Side-chain swaps in a nanobody against a Pasteurella skyensis YacL family protein

The target was a YacL family protein from Pasteurella skyensis, possibly a single domain of it, with this sequence: MEYQFTRTALGMIAKCSMEHEAFAYWINNELEGTSDLTLILNKVAECKKVYPSPFEWSLKGKEYSLYIENDEVTVKANNLAATNIEKEQLEEGFDFYTQESFAICGIDDFEQFLLAYQSF

The starting binder was a nanobody (VHH): QVQLVESVGGLVQPGDSLRLSCAASGPGFHARSFAWFRQVPGKEREFVSHIDIFDITNYADSVEGRFTISRDSAKRTVYLQMNTLAPEDTAAYYCAAMIGNSRDYTLPSAYDSWGQGTLVTVSS

Backbone model:
Amino acid sequence: MEYQFTRTALGMIAKCSMEHEAFAYWINNELEGTSDLTLILNKVAECKKVYPSPFEWSLKGKEYSLYIENDEVTVKANNLAATNIEKEQLEEGFDFYTQESFAICGIDDFEQFLLAYQSF
Amino acid sequence: QVQLVESVGGLVQPGDSLRLSCAASGPGFHARSFAWFRQVPGKEREFVSHIDIFDITNYADSVEGRFTISRDSAKRTVYLQMNTLAPEDTAAYYCAAMIGNSRDYTLPSAYDSWGQGTLVTVSS
Repeated sequence: MEYQFTRTALGMIAKCSMEHEAFAYWINNELEGTSDLTLILNKVAECKKVYPSPFEWSLKGKEYSLYIENDEVTVKANNLAATNIEKEQLEEGFDFYTQESFAICGIDDFEQFLLAYQSF
Repeated sequence: QVQLVESVGGLVQPGDSLRLSCAASGPGFHARSFAWFRQVPGKEREFVSHIDIFDITNYADSVEGRFTISRDSAKRTVYLQMNTLAPEDTAAYYCAAMIGNSRDYTLPSAYDSWGQGTLVTVSS
């Protein structure tokens, strides 16, 4: 998982590699301060502590939901209309929404992403 | 990897309905699309239906209007409702899963996880 952060006049912006772009969209739009980040990092730590025992936790945001399921982390758009995806593109079987509306990574990569965001 | 276990199939009469379930265990249910395939002995696996990560559904022409795929995230289960069954629907039915979505969702090679299969027999 590759990412970079930039400070702008409007705030911090994260960018992720093509297959992980949804993580950038999620963190840019859904985290509302240090309390949300601390909660999520604590859930990541809890998940890793009980591994390989089952662990399941989720956080529904306004436009994106985060899922921690064992050693996998998923970000998924809450609905396709919120991501401005046209019905015609979906009916053609075109897989364009995976880059902006869905991403998955391992729990360790996700933790590293959050810690890097926190320390920037 | 997810593990997939299909419900017991059955022997039914033409015109009957049957509901198959596929229990998914393991990581990332919300990150996977699911499909049903079927196979008659001596033939290749045939695409039946697909549900993507956003619950968009697709069907083979031979079952469209009669079969419905769905899932229940709380139960981590995928369903195939089969209505108006005909002898041509007799096959072993397989549940399959892949991470994310793919344009190749009708091809068995797109799927990385498979159930053991369950036999559905529609008598004449």

The site covered target strands bearing E56, Y67, E69, E72, T74, K76, F102 and I104, loops around P52, N70 and L80, and a helical stretch from F94 to S101. Numbering runs sequentially along each chain and follows no antibody scheme. Nothing was measured at the bench: all structures and binding outcomes were computed.

At the start, the nanobody's CDR1 lay against the strands, where H30 hydrogen-bonded to target E69 and R32 formed a salt bridge with target E72. Framework R76 paired with target E56 and E69. In CDR2, I53 and F54 sat by target K76, while CDR3 reached target F94, Y97 and I104. Each variant was made from, and compared with, the best design so far, called the parent sequence.

Variant 1. For P27L/R103Q, the predicted consequence was much worse binding. In the parent, CDR1 P27 had rested against target E72, and CDR3 R103 against target F94. The variant could not be placed reliably, so its new contacts were unknown. Losing either proline's rigidity or arginine's long, charged side chain could have mattered, and neither swap was kept.

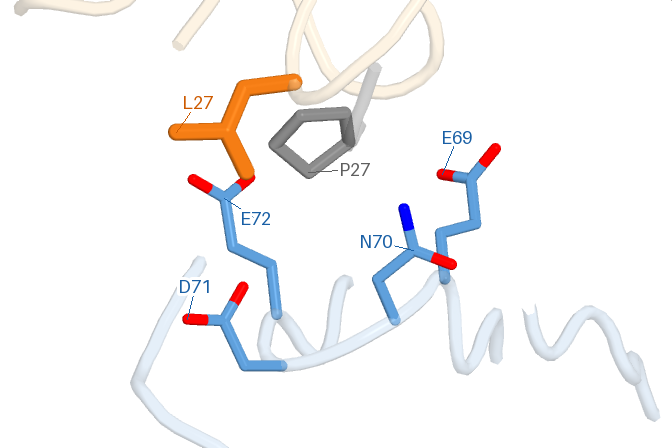
P27L is laid onto the parent's pose near target E69, N70, D71 and E72, with the old side chain gray, the new one orange and target residues blue. Here and below, any dashes link polar atoms that lie close in one sampled model; the text goes by what most predictions agree on, which may be fewer bonds.

Variant 2. Relative to the parent sequence, H30D/F54W/N101F was predicted to strongly disfavor complex formation. Binder H30 had contacted target Y67, E69 and K76, binder F54 had nestled among target K76, L80, Y97 and S101, and binder N101 had hydrogen-bonded to target Y97. No dependable complex emerged, and the parent stayed. An aspartate beside target E69 might have been repelled, but its effect could not be separated from the other swaps.

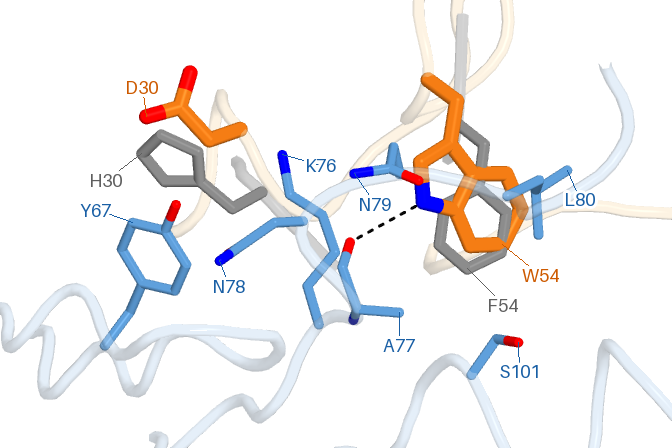
F54W and H30D are shown with target Y67, K76, L80 and S101.

Variant 3. Swapping in G26R left a far weaker predicted binder. In CDR1, G26 had only grazed target N70, and with arginine there the nanobody had no well-defined position on the target. So slight a contact did not explain so large a loss. The parent was retained.

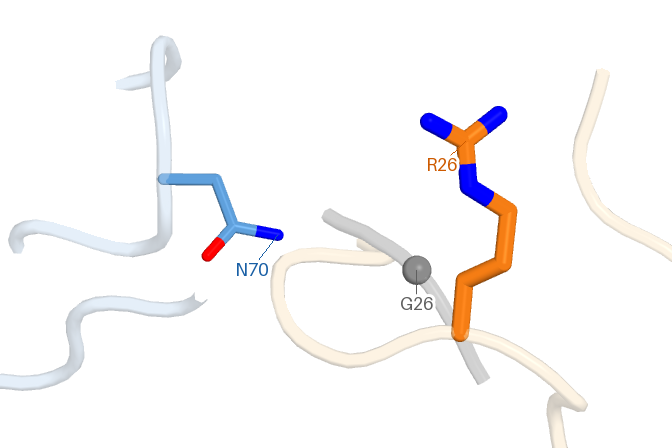
G26R is overlaid on the parent's pose beside target N70.

Variant 4. When the binder took on A31H/R32Y/N101Y, its modelled engagement was severely impaired. Binder A31 had fitted against target T74 and F102, beside the salt bridge from binder R32 to target E72, and binder N101 had bonded to target Y97. The variant's placement was uncertain, and it was dropped. Crowding at position 31 and loss of the charge pair were both plausible causes.

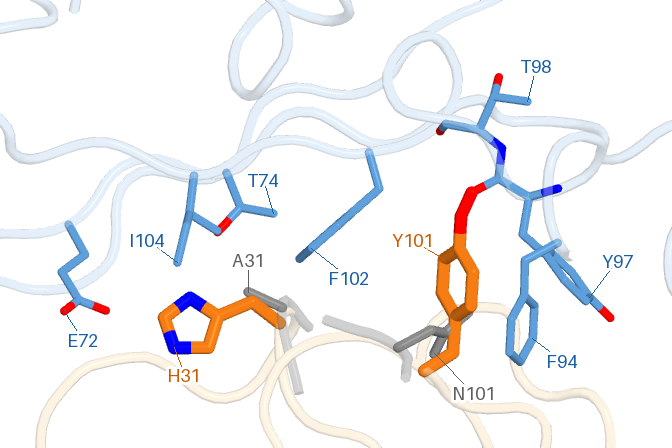
N101Y and A31H are shown with target E72, T74, F94, Y97 and F102.

Variant 5. With I53L/D112S, predicted binding improved. Like isoleucine, L53 in CDR2 made a backbone hydrogen bond to target K76 and leaned on target F102, while CDR3 position 112 had no lasting contact before or after. Elsewhere, binder R103 gained a salt bridge with target D95, and binder N101 exchanged its bond to target Y97 for contact with target F94. This suggested a small resettling of CDR3, attributable to neither swap alone. The variant became the parent sequence.

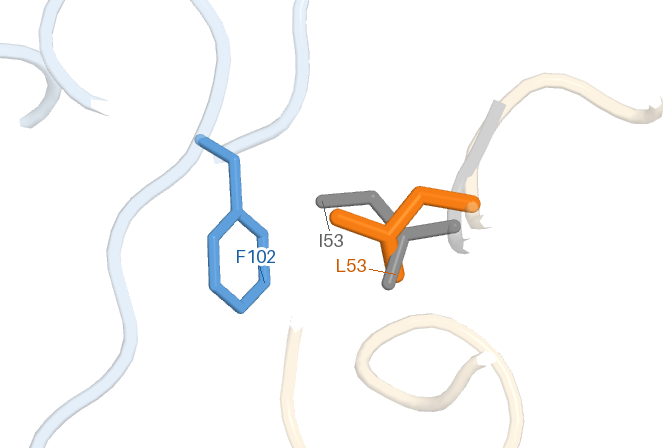
I53L is shown beside target F102.

Variant 6. Against the new parent, G28E/F54R/R103L appeared much less likely to form the modelled complex. Binder G28 had skimmed target E69 and E72, binder F54 had filled the space by target L80 and Y97, and binder R103 had engaged target F94 and D95. No trustworthy arrangement was found, and the swaps were discarded. Acid beside acids, a charge in a largely nonpolar spot and a lost salt bridge could each have contributed.

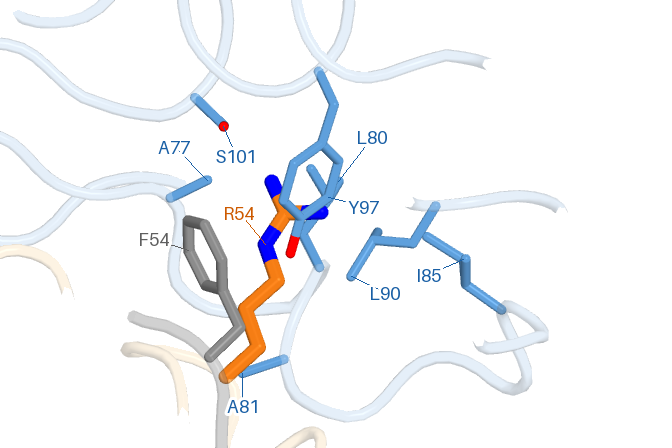
F54R is superimposed on the parent's pose among target A77, L80, L90, Y97 and S101.

Variant 7. Introducing R32K/F54L gave a much weaker binder in the prediction. Binder R32 had paired with target E72, and binder F54 had lain against target K76, L80, Y97 and S101. Although the swaps conserved positive charge and hydrophobicity, the variant had no clear binding mode and was set aside. Arginine's broad guanidinium group, phenylalanine's flat ring or both may have been needed.

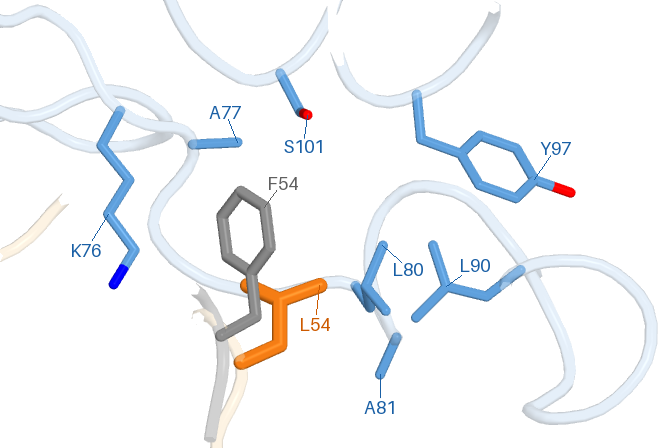
F54L is shown with target K76, L80, Y97 and S101.

Variant 8. Once the binder carried F29R/S102H, its expected engagement fell sharply. CDR1 F29 had only brushed target E69, as CDR3 S102 had target F94, so these contacts did not account for the loss of a reliable pose. One possibility was that F29 supported the shape of its own loop. The parent stood.

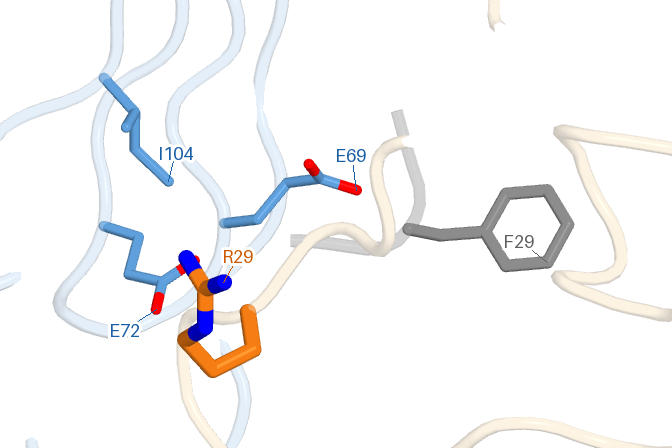
F29R is laid onto the parent's pose near target E69, E72 and I104.

Variant 9. For T57I, predicted binding held about level. CDR2 T57 had made a backbone hydrogen bond to target K87, whereas I57 found no steady partner. Binder I99 also lost its contact with target I104, and binder R103 its salt bridge with target D95. Why these losses cost so little was unclear. With no gain, the swap was not carried forward.

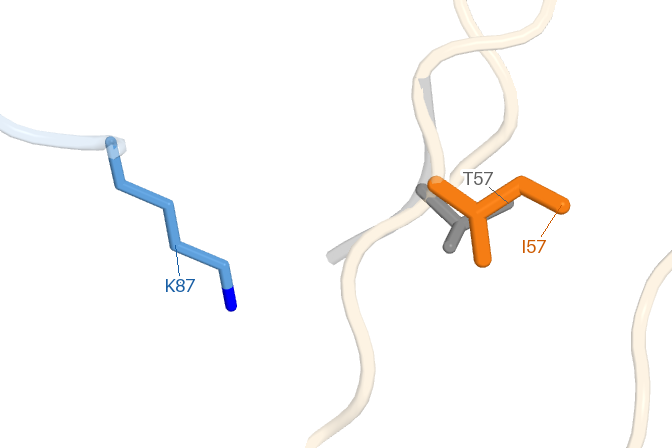
T57I is shown with target K87.

Variant 10. Compared with the parent sequence, F54W/I99S/S102Y heavily disfavored the computed complex. Binder F54 had sat by target L80 and Y97, binder I99 against target I104, and binder S102 at the edge of target F94. The variant lacked a credible placement and was dropped. Tryptophan may have been too bulky, or serine too small and polar, but F54W had again come with other swaps and could not be blamed individually.

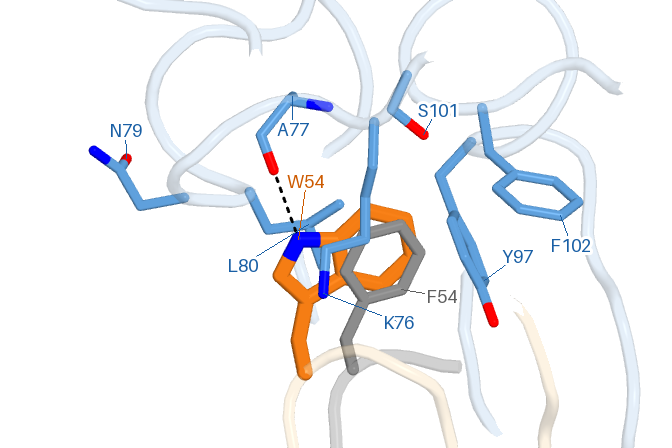
F54W is shown among target K76, L80, Y97, S101 and F102.

Variant 11. Swapping in G28K/Y59D was predicted to weaken the binder greatly. Binder G28 had lightly touched target E69 and E72, and CDR2 Y59 had no persistent contact. Lysine might have seemed suited to those acids, yet no settled complex resulted. The loop may have needed glycine's backbone freedom, or aspartate may have disturbed CDR2. Neither swap was kept.

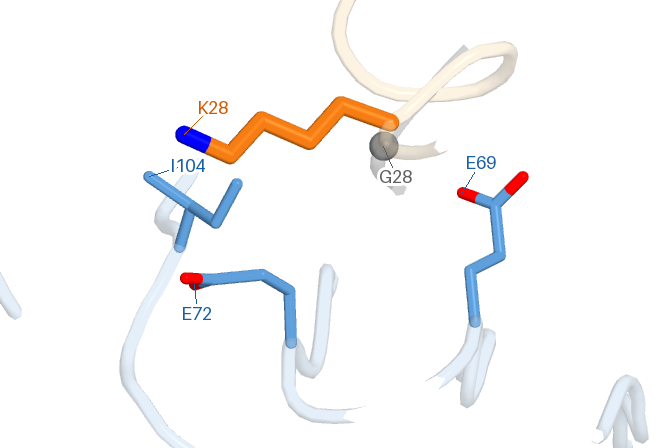
G28K is shown near target E69, E72 and I104.

Variant 12. When the binder took on D52A, its predicted engagement was badly impaired. CDR2 D52 had hydrogen-bonded to target Y97 in the starting design, but had no steady target contact in this parent. Direct contacts therefore did not explain why the alanine variant could not be positioned with confidence. The aspartate perhaps organized the loop carrying binder L53 and F54, and it was retained.

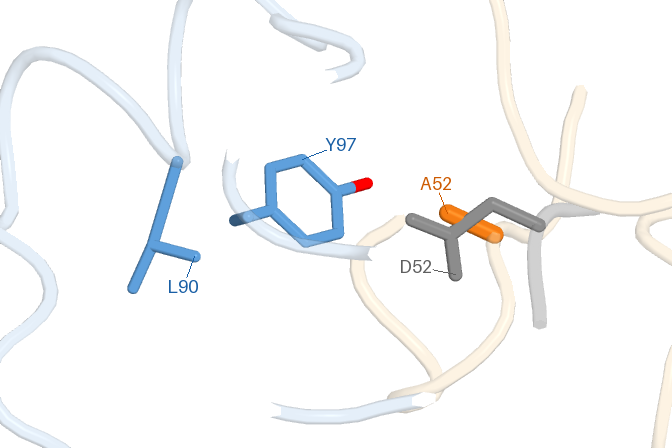
D52A is shown with target L90 and Y97.

Variant 13. The computed consequence of P27Q was better binding. Binder Q27 still lay against target E72 and added a hydrogen bond to target D71, plausibly because glutamine offers donors that proline lacks. Neighboring binder G28 gained a backbone hydrogen bond to target E72, while binder H30 lost its bond to target E69. The exchange appeared favorable on balance, and this variant became the parent sequence.

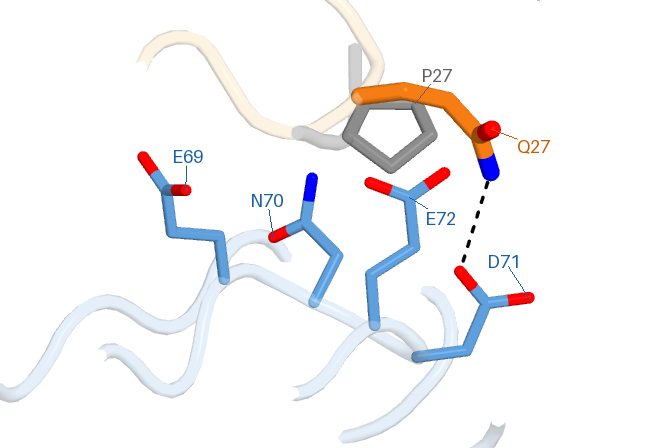
P27Q is shown with target E69, N70, D71 and E72.

Variant 14. Relative to that parent, L53F was predicted to strongly disfavor complex formation. Binder L53 had touched target F102 while its backbone bonded to target K76; with phenylalanine, no reliable complex was obtained. The larger, rigid ring probably did not fit where the backbone approached the target so closely. Leucine stayed.

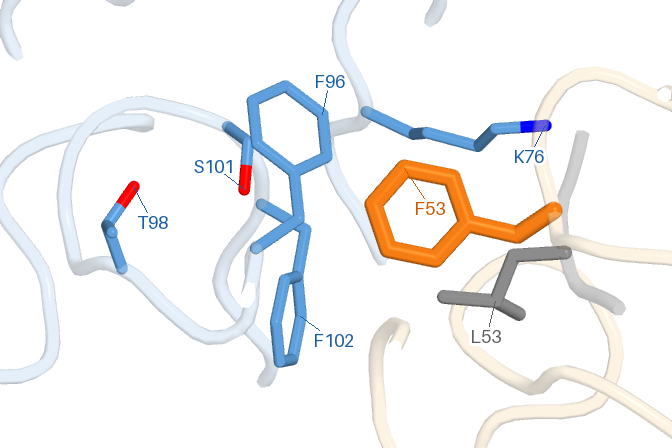
L53F is shown among target K76, F96, T98, S101 and F102.

Variant 15. Introducing Q27P/R32Y left a far weaker predicted binder. Binder Q27 had bonded to target D71 and binder R32 had paired with target E72, but the variant's contacts could not be established. It differed from variant 5 only by R32Y, which pointed to tyrosine as the main problem, probably because it could not replace the salt bridge. The parent was unchanged.

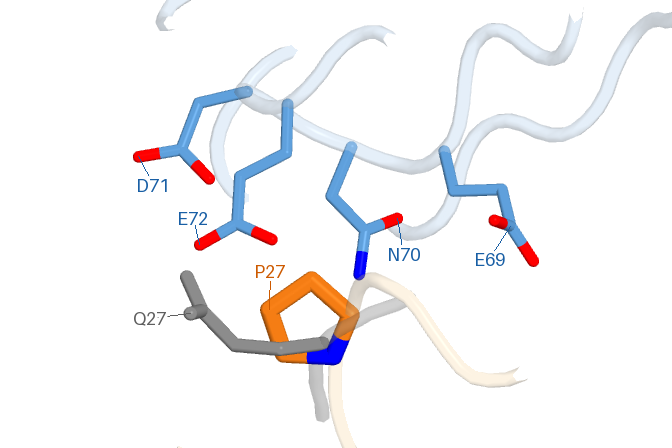
Q27P is shown beside target E69, N70, D71 and E72.

Variant 16. When the binder took on G26R/Q27P/A31S, its modelled engagement was enhanced. In this parent, binder G26 had made a backbone hydrogen bond to target N70. R26 instead lay along that residue and bonded to the backbone of target P52. Binder P27 gave up the bond to target D71, stayed against target E72 and made its own backbone bond to target N70. Binder S31 contacted target T74, F102 and I104, as alanine had. Binder H30 regained its bond to target E69, and binder G28 lost its bond to target E72. Because G26R alone had fared very poorly in variant 3, its effect seemed to depend on the accompanying A31S, I53L or D112S. All three new swaps passed into the parent sequence.

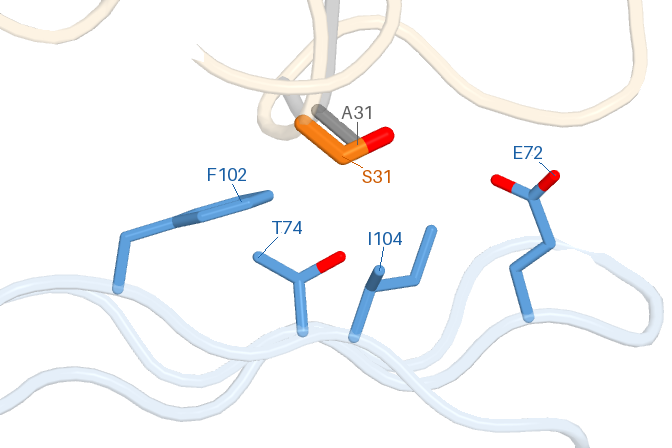
A31S is shown with target E72, T74, F102 and I104.

Variant 17. With R26Y/L53W, predicted binding worsened greatly. Binder Y26 rested on target P54 and N70 but lacked arginine's bond to target P52. Binder W53 pressed against target K76, T98 and F102 without leucine's backbone bond to K76. Binder I56 gained contact with target L90, but binder F54 lost target K76 and binder R103 lost its salt bridge with target D95. The added bulk apparently did not make up for the lost polar interactions, and both swaps were rejected.

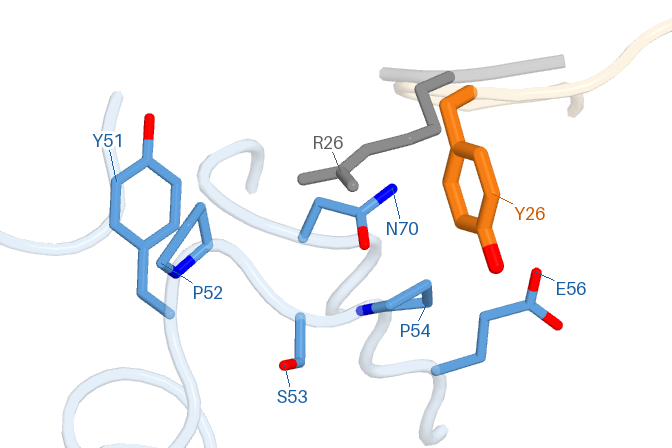
R26Y is shown with target Y51, P52, P54, E56 and N70.

Variant 18. Relative to the parent sequence, I99V/N101Y left predicted complex formation about the same. Binder I99 had contacted target F102 and I104, whereas the shorter valine scarcely reached I104. Binder N101 had grazed target T98, and tyrosine settled against target Y97. Elsewhere, binder S31 gained a hydrogen bond to target E72, and binder L53 and F54 gained contacts with target K76 and F102, respectively. Binder H30, S31 and R103 lost interactions with target E69, F102 and F94, respectively. Gains and losses may have cancelled, and the parent was kept.

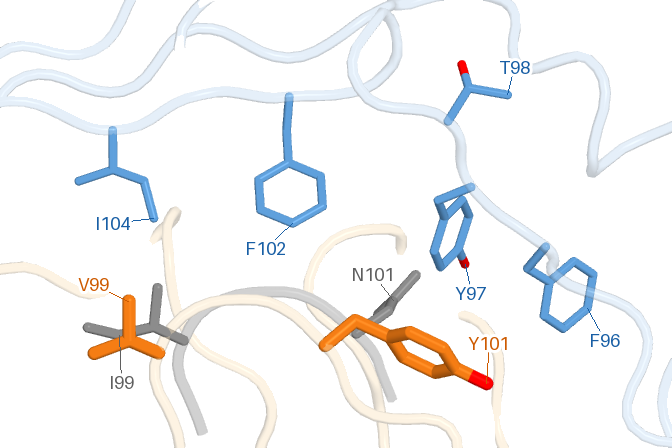
N101Y and I99V are shown with target Y97, T98, F102 and I104.

The best design was variant 16, which differed from the start by G26R/A31S/I53L/D112S. It was predicted to bind far better than the starting nanobody, with a confidently modelled interface.

Final sequence: QVQLVESVGGLVQPGDSLRLSCAASRPGFHSRSFAWFRQVPGKEREFVSHIDLFDITNYADSVEGRFTISRDSAKRTVYLQMNTLAPEDTAAYYCAAMIGNSRDYTLPSAYSSWGQGTLVTVSS

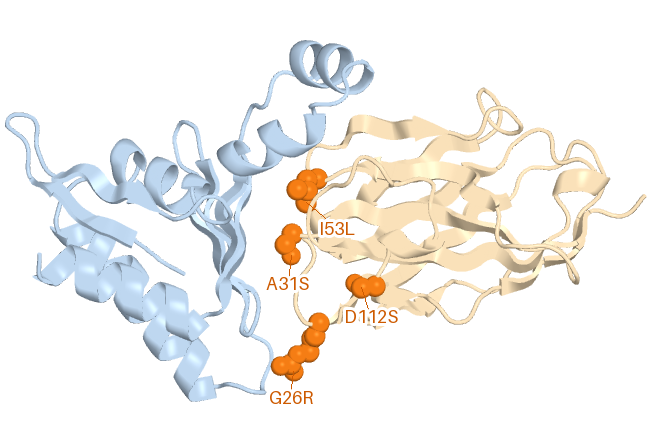
The whole final complex is shown with the target pale blue, the binder pale orange and the side chains that differ from the start as orange spheres.

The predictions favored a binder that met the target's acidic strands with positive charges and hydrogen-bond donors: R32 for target E72, framework R76 for target E56 and E69, and H30 for target E69 and nearby Y67. Binder position 27 accepted proline or glutamine, and a small alanine or serine at position 31 fitted against target T74, F102 and I104. Binder R26 reached target P52 and N70, but was favored only in combination with other swaps.

On the more nonpolar part of the site, the predictions favored binder L53 against target F102, with its backbone bonded to target K76, and binder F54 against target K76, L80 and S101. In CDR3, I99 covered target F102 and I104 and R103 met target F94 and D95, although some of these contacts could be lost at little predicted cost.

The clearest things to avoid were an aromatic ring at binder position 53, tyrosine in place of R32 and alanine in place of D52. Every variant that replaced binder G28, F29, H30, F54 or R103 was also predicted to bind far worse, but each carried other swaps, so the case for preserving any one of those residues was less certain.